Substitutions in a nanobody against an RGS9-binding protein-like target

The target is Regulator of G-protein signaling 9-binding protein-like, from Clupeocephala.

Target sequence: MNHWRQSVVEIQTRKRQVNECERAQAALSKVTACFQQMANFLGSNMDRSFLREELEETRTAAHKICSGLHRRLLSLLTEMEQGQEDKEQAERLWVIFLSSLENFQQDLQKVKVLRELFPLI

Starting nanobody, numbered sequentially along the chain: EVQLQASGGGFVQPGGSLRLSCAASGATFSSGTAGWFRQAPGKEREFVSAITTGGGTKHYYADSVKGRFTISRDNSKNTVYLQMNSLRAEDTATYYCAWLYWGGGGGLRAYWGQGTQVTVSS

Folding the sequences together gives this model.
Amino acid sequence: MNHWRQSVVEIQTRKRQVNECERAQAALSKVTACFQQMANFLGSNMDRSFLREELEETRTAAHKICSGLHRRLLSLLTEMEQGQEDKEQAERLWVIFLSSLENFQQDLQKVKVLRELFPLI
Amino acid sequence: EVQLQASGGGFVQPGGSLRLSCAASGATFSSGTAGWFRQAPGKEREFVSAITTGGGTKHYYADSVKGRFTISRDNSKNTVYLQMNSLRAEDTATYYCAWLYWGGGGGLRAYWGQGTQVTVSS
């Protein structure tokens, strides 16, 4: 009886946690897309202190989302039982998350190079 | 620069075994999460297995490979392995390794290796 009730609560908790990871991944995708768009103006006549400040703020936001999402996804994978539908969704989110990180890292490297080429004096 | 080199793929009959290796250069696998992913033609890349270190080593397996595949790491060789036993035709894919690493003040970083082909056919 208590074991069965605990299992139901655990399943509902995992569904909420997966949904939270989905929302965090969506936020990461939006923030990194914004970062990429702003990075495209480095070296242009729009490349002024305001753009550089927004780039840094957006980079910081993406970093915070990444660290939180990483911890939550690892926790889910550690705690989920075999055969649960939400386990497959958490695994798909893991793949999407790694792809987002790879794309963001490419943009961070591009920004690093462009900052060296176009320093603000 | 961090680079991951995946190797050990090949052609094998159903029921056979292969051992994949993912060797890192430019950084050490001393912390973080490493994993294996696979992509068959016309399909999306899917999770296969992951291994962590830190307060204790933990292993994760997709249901489709649990009991047949074993992930491990050798820190002295800076390498993560995937031992694949009882291979089936549906395991045919390009296998990719990936590593997540906390790089000091630079935040969480992801690195992907080049794929290694595994083909299971009679």

Every structure here is a model, and each gain, loss or unchanged result is computed rather than measured.

1. The binder's Trp102, in the CDR3 loop, rests against His63 and Ser67 of the target. How does affinity change with Trp102→Asp? Prediction: it rises. Asp102 gives up those contacts and only grazes the target's His70. Since the model improves without the large ring, this spot probably suits a small polar side chain better. The variant becomes the running best.

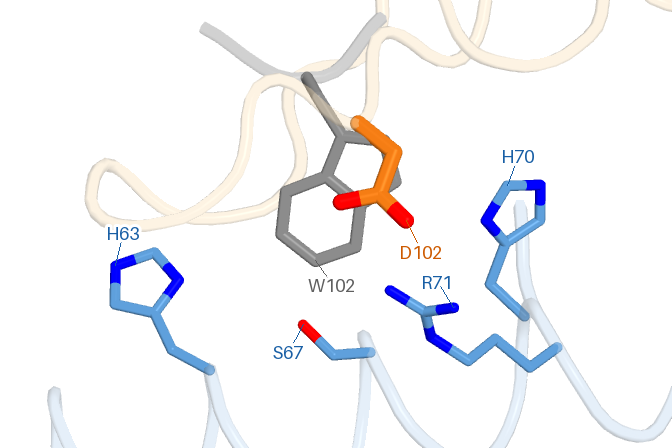
Trp102→Asp near the target's His63, Ser67, His70 and Arg71, with the old side chain gray, the new one orange and target residues blue. Dashes in these pictures mark polar contacts in a single prediction; the discussion ignores those that don't recur across predictions.

2. The binder's new Asp102 has just that light touch on the target's His70. True or false: Asp102→Asn would boost affinity? Prediction: false; affinity stays about level. Asn102 makes no lasting contact, and the binder's Leu100 slips off His70. Asparagine is close to aspartate in size and polar but uncharged, which suggests that the negative charge is not essential. The running best keeps Asp102.

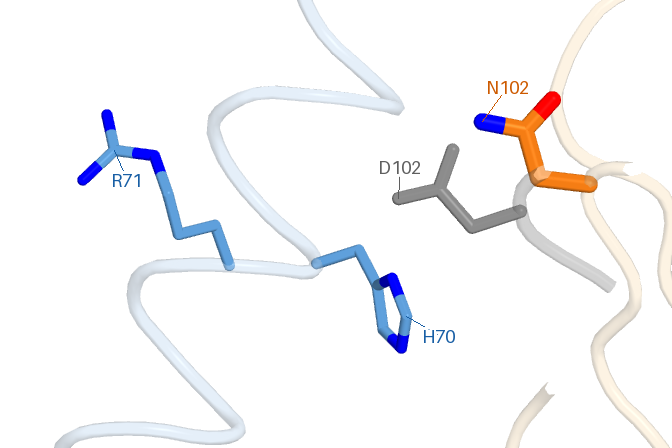
Asp102→Asn beside the target's His70 and Arg71.

3. Leu100, also in the binder's CDR3, sits against the target's His70, Trp94 and Leu98. What effect does Leu100→Phe have on binding? Prediction: an unfavourable one; binding suffers. The ring keeps His70 but trades Trp94 and Leu98 for Phe97 and Leu101. The binder's Leu108 loses His70 and Phe97 and moves toward His63. Phenylalanine seems to crowd its neighbour out, and a new hydrogen bond from Asp102 to the target's Ser67 does not compensate. Leu100 stays.

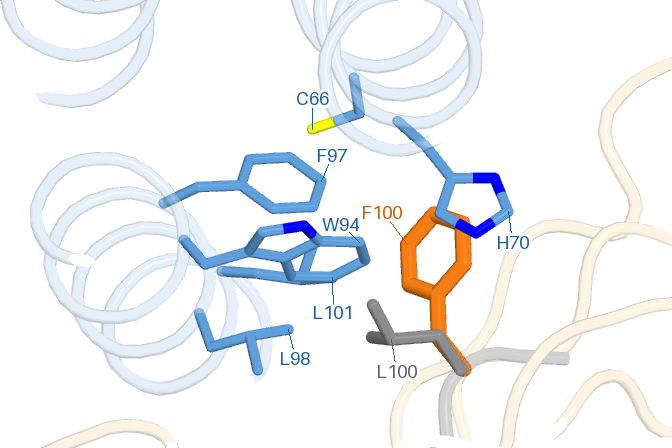
Leu100→Phe among the target's His70, Trp94, Phe97, Leu98 and Leu101.

4. Would you expect Leu100→Tyr, at the same binder position against the target's His70, Trp94 and Leu98, to help engagement? Prediction: no, it should hinder it. Like phenylalanine, tyrosine lies on His70, Phe97 and Leu101. The binder's Leu108 loses those very partners and meets the target's Ser67 instead. The likely problem with both rings is that they take space Leu108 was already filling. The running best is unchanged.

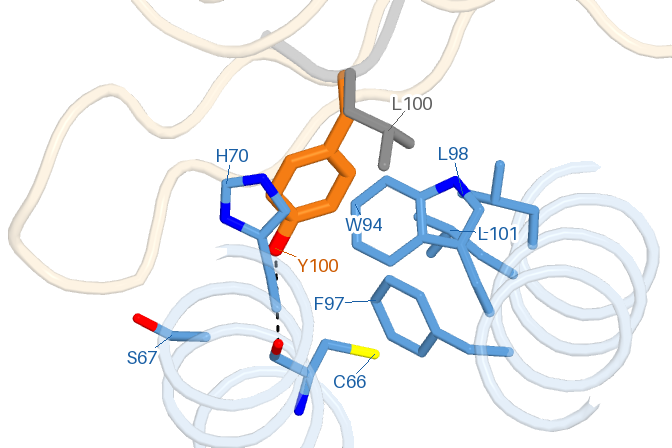
Leu100→Tyr with the target's His70, Trp94, Phe97, Leu98 and Leu101.

5. Arg109 in the binder's CDR3 brushes the target's Gln105. Does Arg109→Lys improve binding? Prediction: no, it is roughly neutral. Lysine brushes Gln105 in the same way, and one long, positive side chain appears able to stand in for another. Elsewhere, the backbone of the binder's Gly106 gains a hydrogen bond to the target's His63, while the binder's Lys66 comes near a like charge, the target's Lys87. Arg109 is retained.

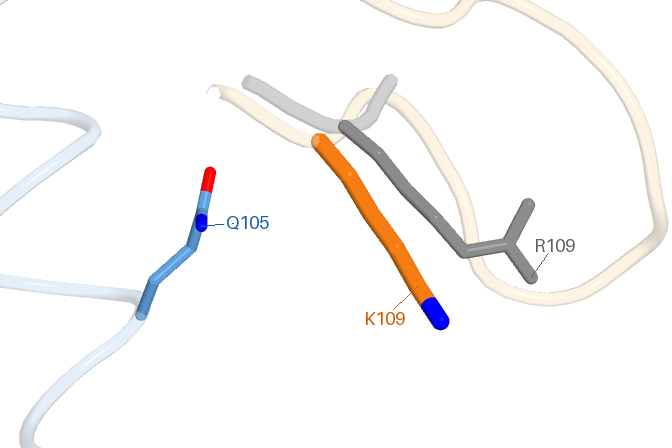
Arg109→Lys next to the target's Gln105.

6. Thr33, in the binder's CDR1, leans on the target's Trp94. What happens to binding with Thr33→Val? Prediction: it gets weaker. Val33 contacts the target's Leu74 instead, while the binder's Phe47 loses Trp94 and its Leu108 loses Phe97. Valine has nearly the shape of threonine, with a methyl in place of the hydroxyl, so the cost may come from lost polarity or from loosened packing on the target's aromatic residues. Thr33 stays.

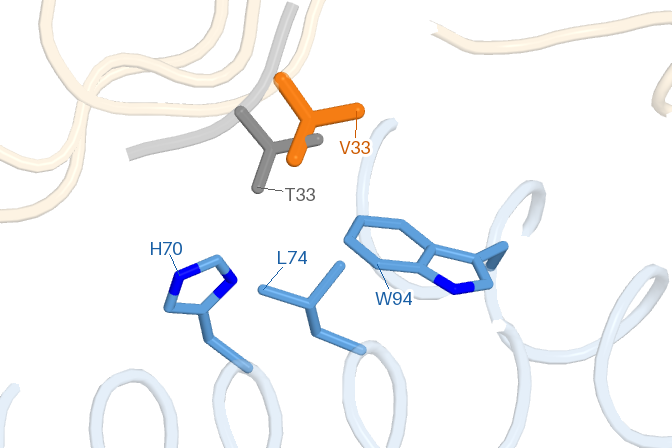
Thr33→Val near the target's His70, Leu74 and Trp94.

7. Back at the binder's Asp102, which grazes the target's His70, how does affinity respond to Asp102→Ile? Prediction: it falls sharply. Isoleucine actually makes fuller contact with His70, although the binder's Leu108 loses the target's Phe97. More contact at this position does not translate into a better model, perhaps because a hydrophobic side chain is poorly suited to the edge of the interface. Asp102 remains.

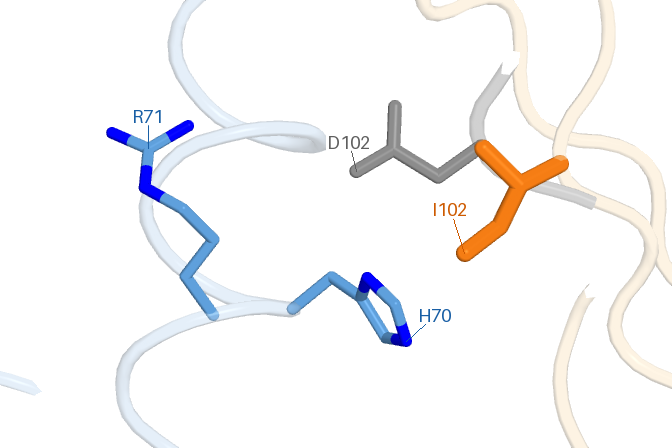
Asp102→Ile beside the target's His70 and Arg71.

8. True or false: Asp102→Leu, replacing the same lightly held binder residue by the target's His70, would raise affinity? Prediction: false; affinity drops a long way. Leucine finds no stable partner on the target, and the contacts alone do not explain so large a fall. With tryptophan, isoleucine and leucine all behind aspartate, and asparagine level with it, the position appears to want something small and polar. The running best keeps Asp102.

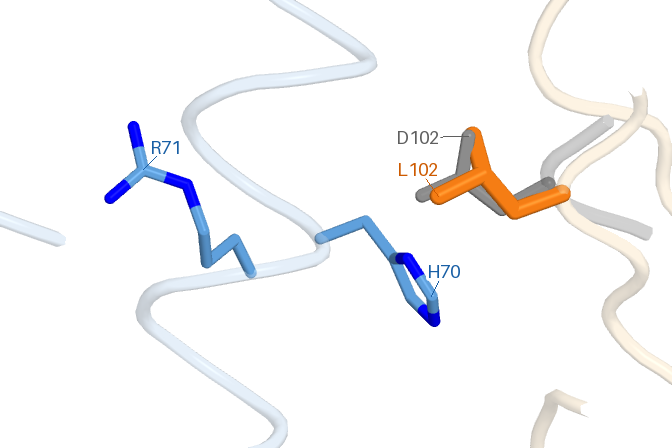
Asp102→Leu shown with the target's His70 and Arg71.

9. Lys58, in the binder's CDR2, lies against the target's Thr78. How would you characterise the effect of Lys58→Thr? Prediction: favourable; binding improves. Threonine keeps the Thr78 contact, and the binder's Phe37 comes away from the target's Trp94, so the contacts offer no clear explanation. A short, neutral side chain may do the same job with less flexibility to give up on binding. This variant, carrying Asp102 and Thr58, becomes the running best.

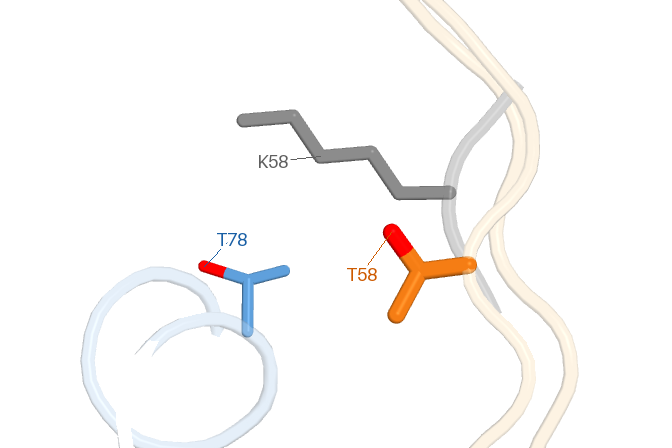
Lys58→Thr against the target's Thr78.

10. The binder's Leu100 still nestles among the target's His70, Trp94 and Leu98. Would you expect Leu100→Arg to help the binder engage? Prediction: no, it should hinder engagement severely. The variant yields no reliable bound arrangement, so its contacts cannot be read. A plausible cause is that a long, charged side chain is costly to bury on this largely nonpolar patch. Leu100 is kept.

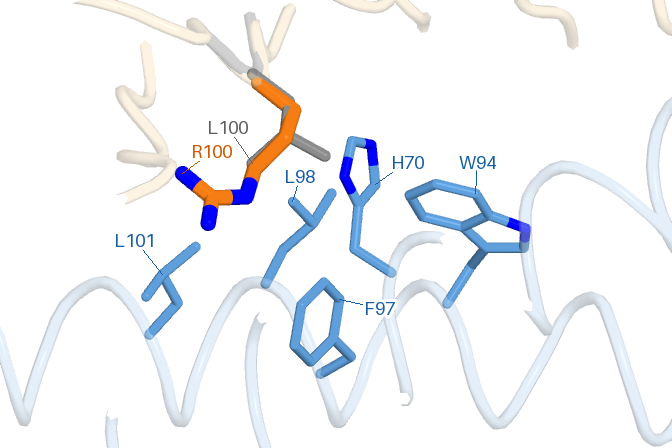
Leu100→Arg, laid onto the earlier design's pose, with the target's His70, Trp94, Phe97, Leu98 and Leu101.

11. Leu108, in the binder's CDR3, covers the target's His70, Phe97 and Leu101. Does Leu108→Phe improve binding? Prediction: no, it makes binding worse. The ring holds on to Leu101 but leaves His70 and Phe97 for His63, Cys66 and Ser67. Farther off, the binder's Thr58 loses the target's Thr78, and its Tyr60 loses a hydrogen bond to Glu91. Other contacts form, but the ring probably fits leucine's space poorly and shifts the whole interface. Leu108 stays.

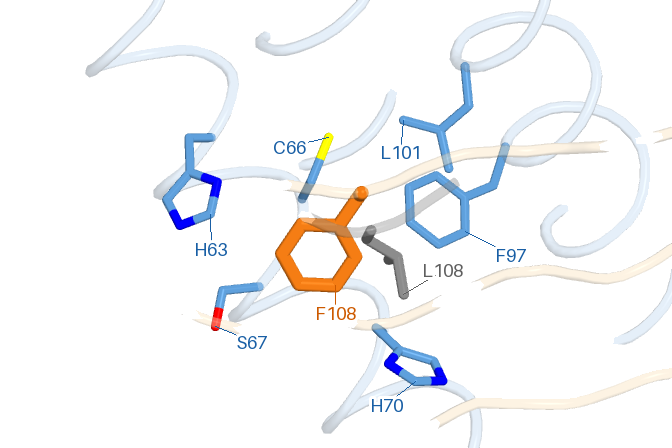
Leu108→Phe among the target's His63, Cys66, Ser67, His70, Phe97 and Leu101.

12. What happens if we go with Leu100→Ser, where the binder's leucine meets the target's His70, Trp94 and Leu98? Prediction: binding gets much weaker. Serine forms a hydrogen bond to His70 but no longer packs on Trp94 or Leu98, and extra contacts from the binder's Phe37, Arg45 and Leu108 do not make up for it. Every replacement tried here does worse, suggesting that the site needs both leucine's nonpolar character and its size. The running best is unchanged.

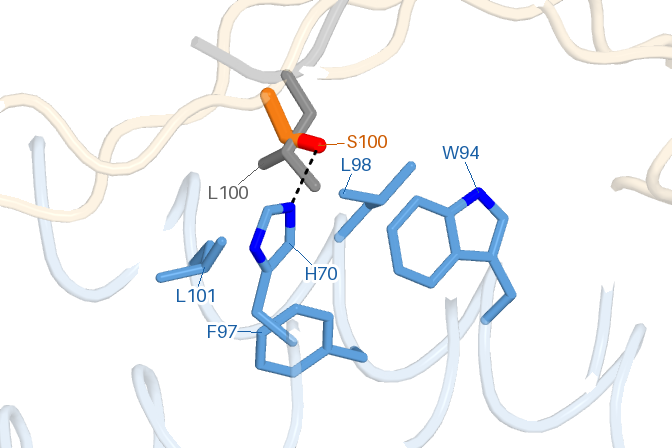
Leu100→Ser near the target's His70, Trp94, Phe97, Leu98 and Leu101.

13. The binder's Leu108 rests on the target's His70, Phe97 and Leu101. What change in affinity follows from Leu108→Ser? Prediction: a steep fall. Serine only skims His63, Cys66, Ser67, His70 and Leu101, and misses Phe97, though the binder's Asp102 moves closer to His70. As at position 100, an oversized ring seems to cost something, and giving up the hydrophobic packing costs more. Leu108 remains.

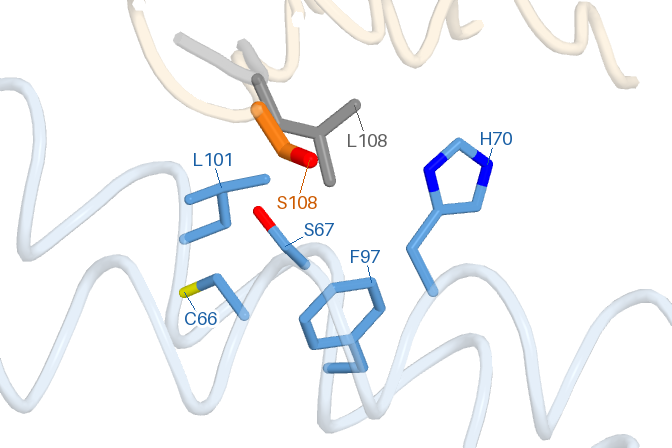
Leu108→Ser with the target's Cys66, Ser67, His70, Phe97 and Leu101.

14. Gly107, in the binder's CDR3, just reaches the target's His63. True or false: Gly107→Phe would boost affinity? Prediction: false; affinity holds about steady. Despite its size, phenylalanine makes only the same faint contact. The binder's Asp102 settles against the target's His70, and its Leu108 exchanges Phe97 for Cys66. The ring probably stays mostly exposed, where it neither helps nor obstructs much. Gly107 is retained.

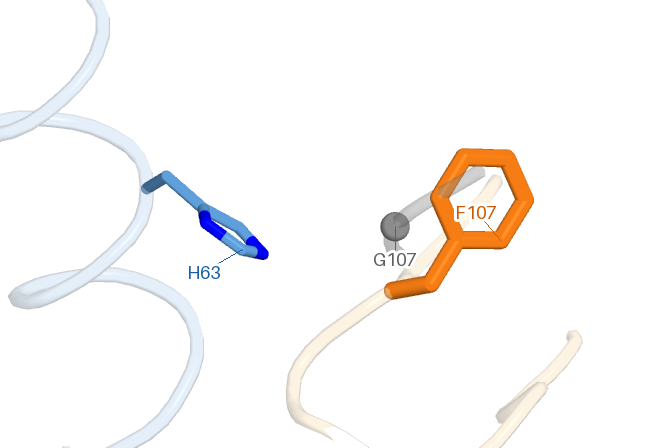
Gly107→Phe beside the target's His63.

15. In the running best, the binder's Arg109 lies against the target's Gln105. What is the effect of Arg109→Leu on binding? Prediction: unfavourable; binding suffers. Leucine keeps the Gln105 contact, and the binder's Thr33 even gains a hydrogen bond to the target's His70, so the contacts do not account for the decline. Since lysine was tolerated, the position may prefer a long polar or positively charged side chain. Arg109 stays.

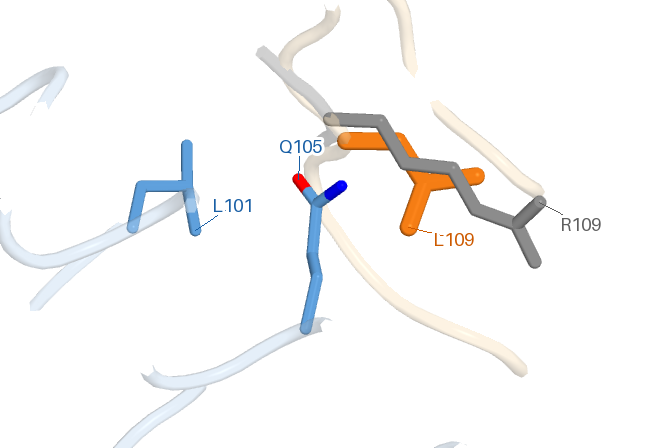
Arg109→Leu near the target's Leu101 and Gln105.

16. Ala110, in the binder's CDR3, touches the target's Leu101 and hydrogen-bonds to Gln105 through its backbone. Would you expect Ala110→Ser to help? Prediction: no, it should hinder engagement considerably. Serine keeps those interactions and adds a hydrogen bond of its own to Gln105. Across the interface, however, the binder's Tyr60 leaves the target's Lys87 and Glu91 for Leu74 and Thr78, and the binder's Thr58 loses Thr78. The hydroxyl may sit awkwardly beside nonpolar Leu101 and tilt the binder. Ala110 is kept.

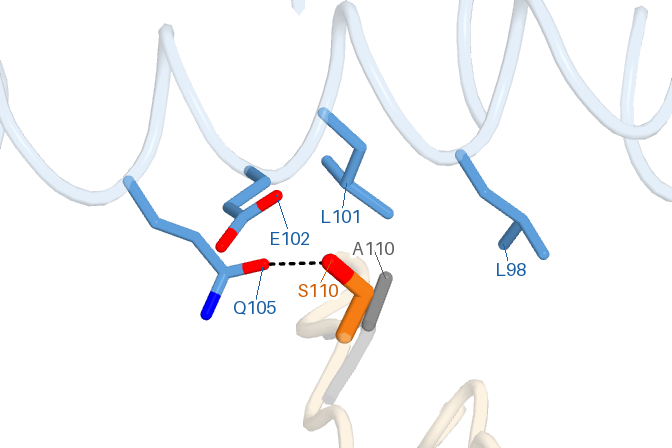
Ala110→Ser with the target's Leu98, Leu101, Glu102 and Gln105.

17. Tyr111, in the binder's CDR3, has only a glancing contact with the target's Gln105. Does Tyr111→Leu improve binding? Prediction: no, binding is worse. Leucine makes no lasting contact. The binder's Trp112 loses its hydrogen bond to the target's Glu102, and its Leu108 loses Phe97, although Thr33 picks up His70 and Trp94. Tyrosine may matter mainly by holding the loop in shape for its neighbours. Tyr111 stays.

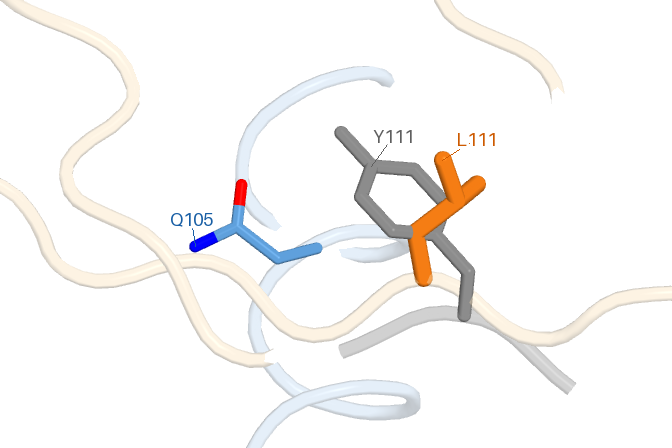
Tyr111→Leu next to the target's Gln105.

The best design overall is variant 9, which combines Trp102→Asp and Lys58→Thr. It is predicted to bind far better than the starting nanobody, with moderate confidence in the modelled interface.

Final sequence: EVQLQASGGGFVQPGGSLRLSCAASGATFSSGTAGWFRQAPGKEREFVSAITTGGGTTHYYADSVKGRFTISRDNSKNTVYLQMNSLRAEDTATYYCAWLYDGGGGGLRAYWGQGTQVTVSS

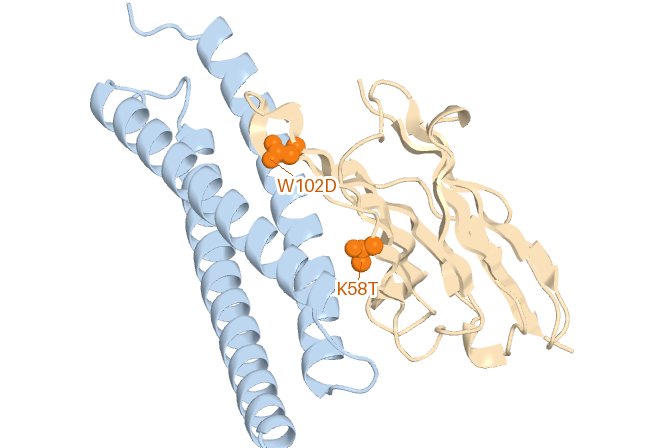
The whole final complex, with the target pale blue, the binder pale orange and the side chains that differ from the start as orange spheres.

What does this target want from a binder? The predictions favour medium-sized hydrophobic side chains on the helical surface formed by its His70, Trp94, Phe97, Leu98 and Leu101. The binder's Leu100 and Leu108 fill that role, and aromatic rings or serine do worse at both, as does arginine at 100. Nearby, the models prefer alanine to serine at binder position 110, threonine to valine at 33 and tyrosine to leucine at 111.

The binder's framework supplies much of the remaining modelled interface, though it was never varied. Its Phe37, Phe47 and Trp112 extend the packing over the target's Trp94, Val95 and Leu98. Its Tyr60 and Trp112 hydrogen-bond to the target's Glu91 and Glu102 respectively, and its Asp63 forms a salt bridge with the target's Lys87.

Around the edges, the predictions favour aspartate or asparagine at binder position 102, threonine over lysine at 58, and arginine or lysine at 109. They argue against hydrophobic side chains at 102 and 109, and against adding a contact or hydrogen bond at the expense of the packing already in place.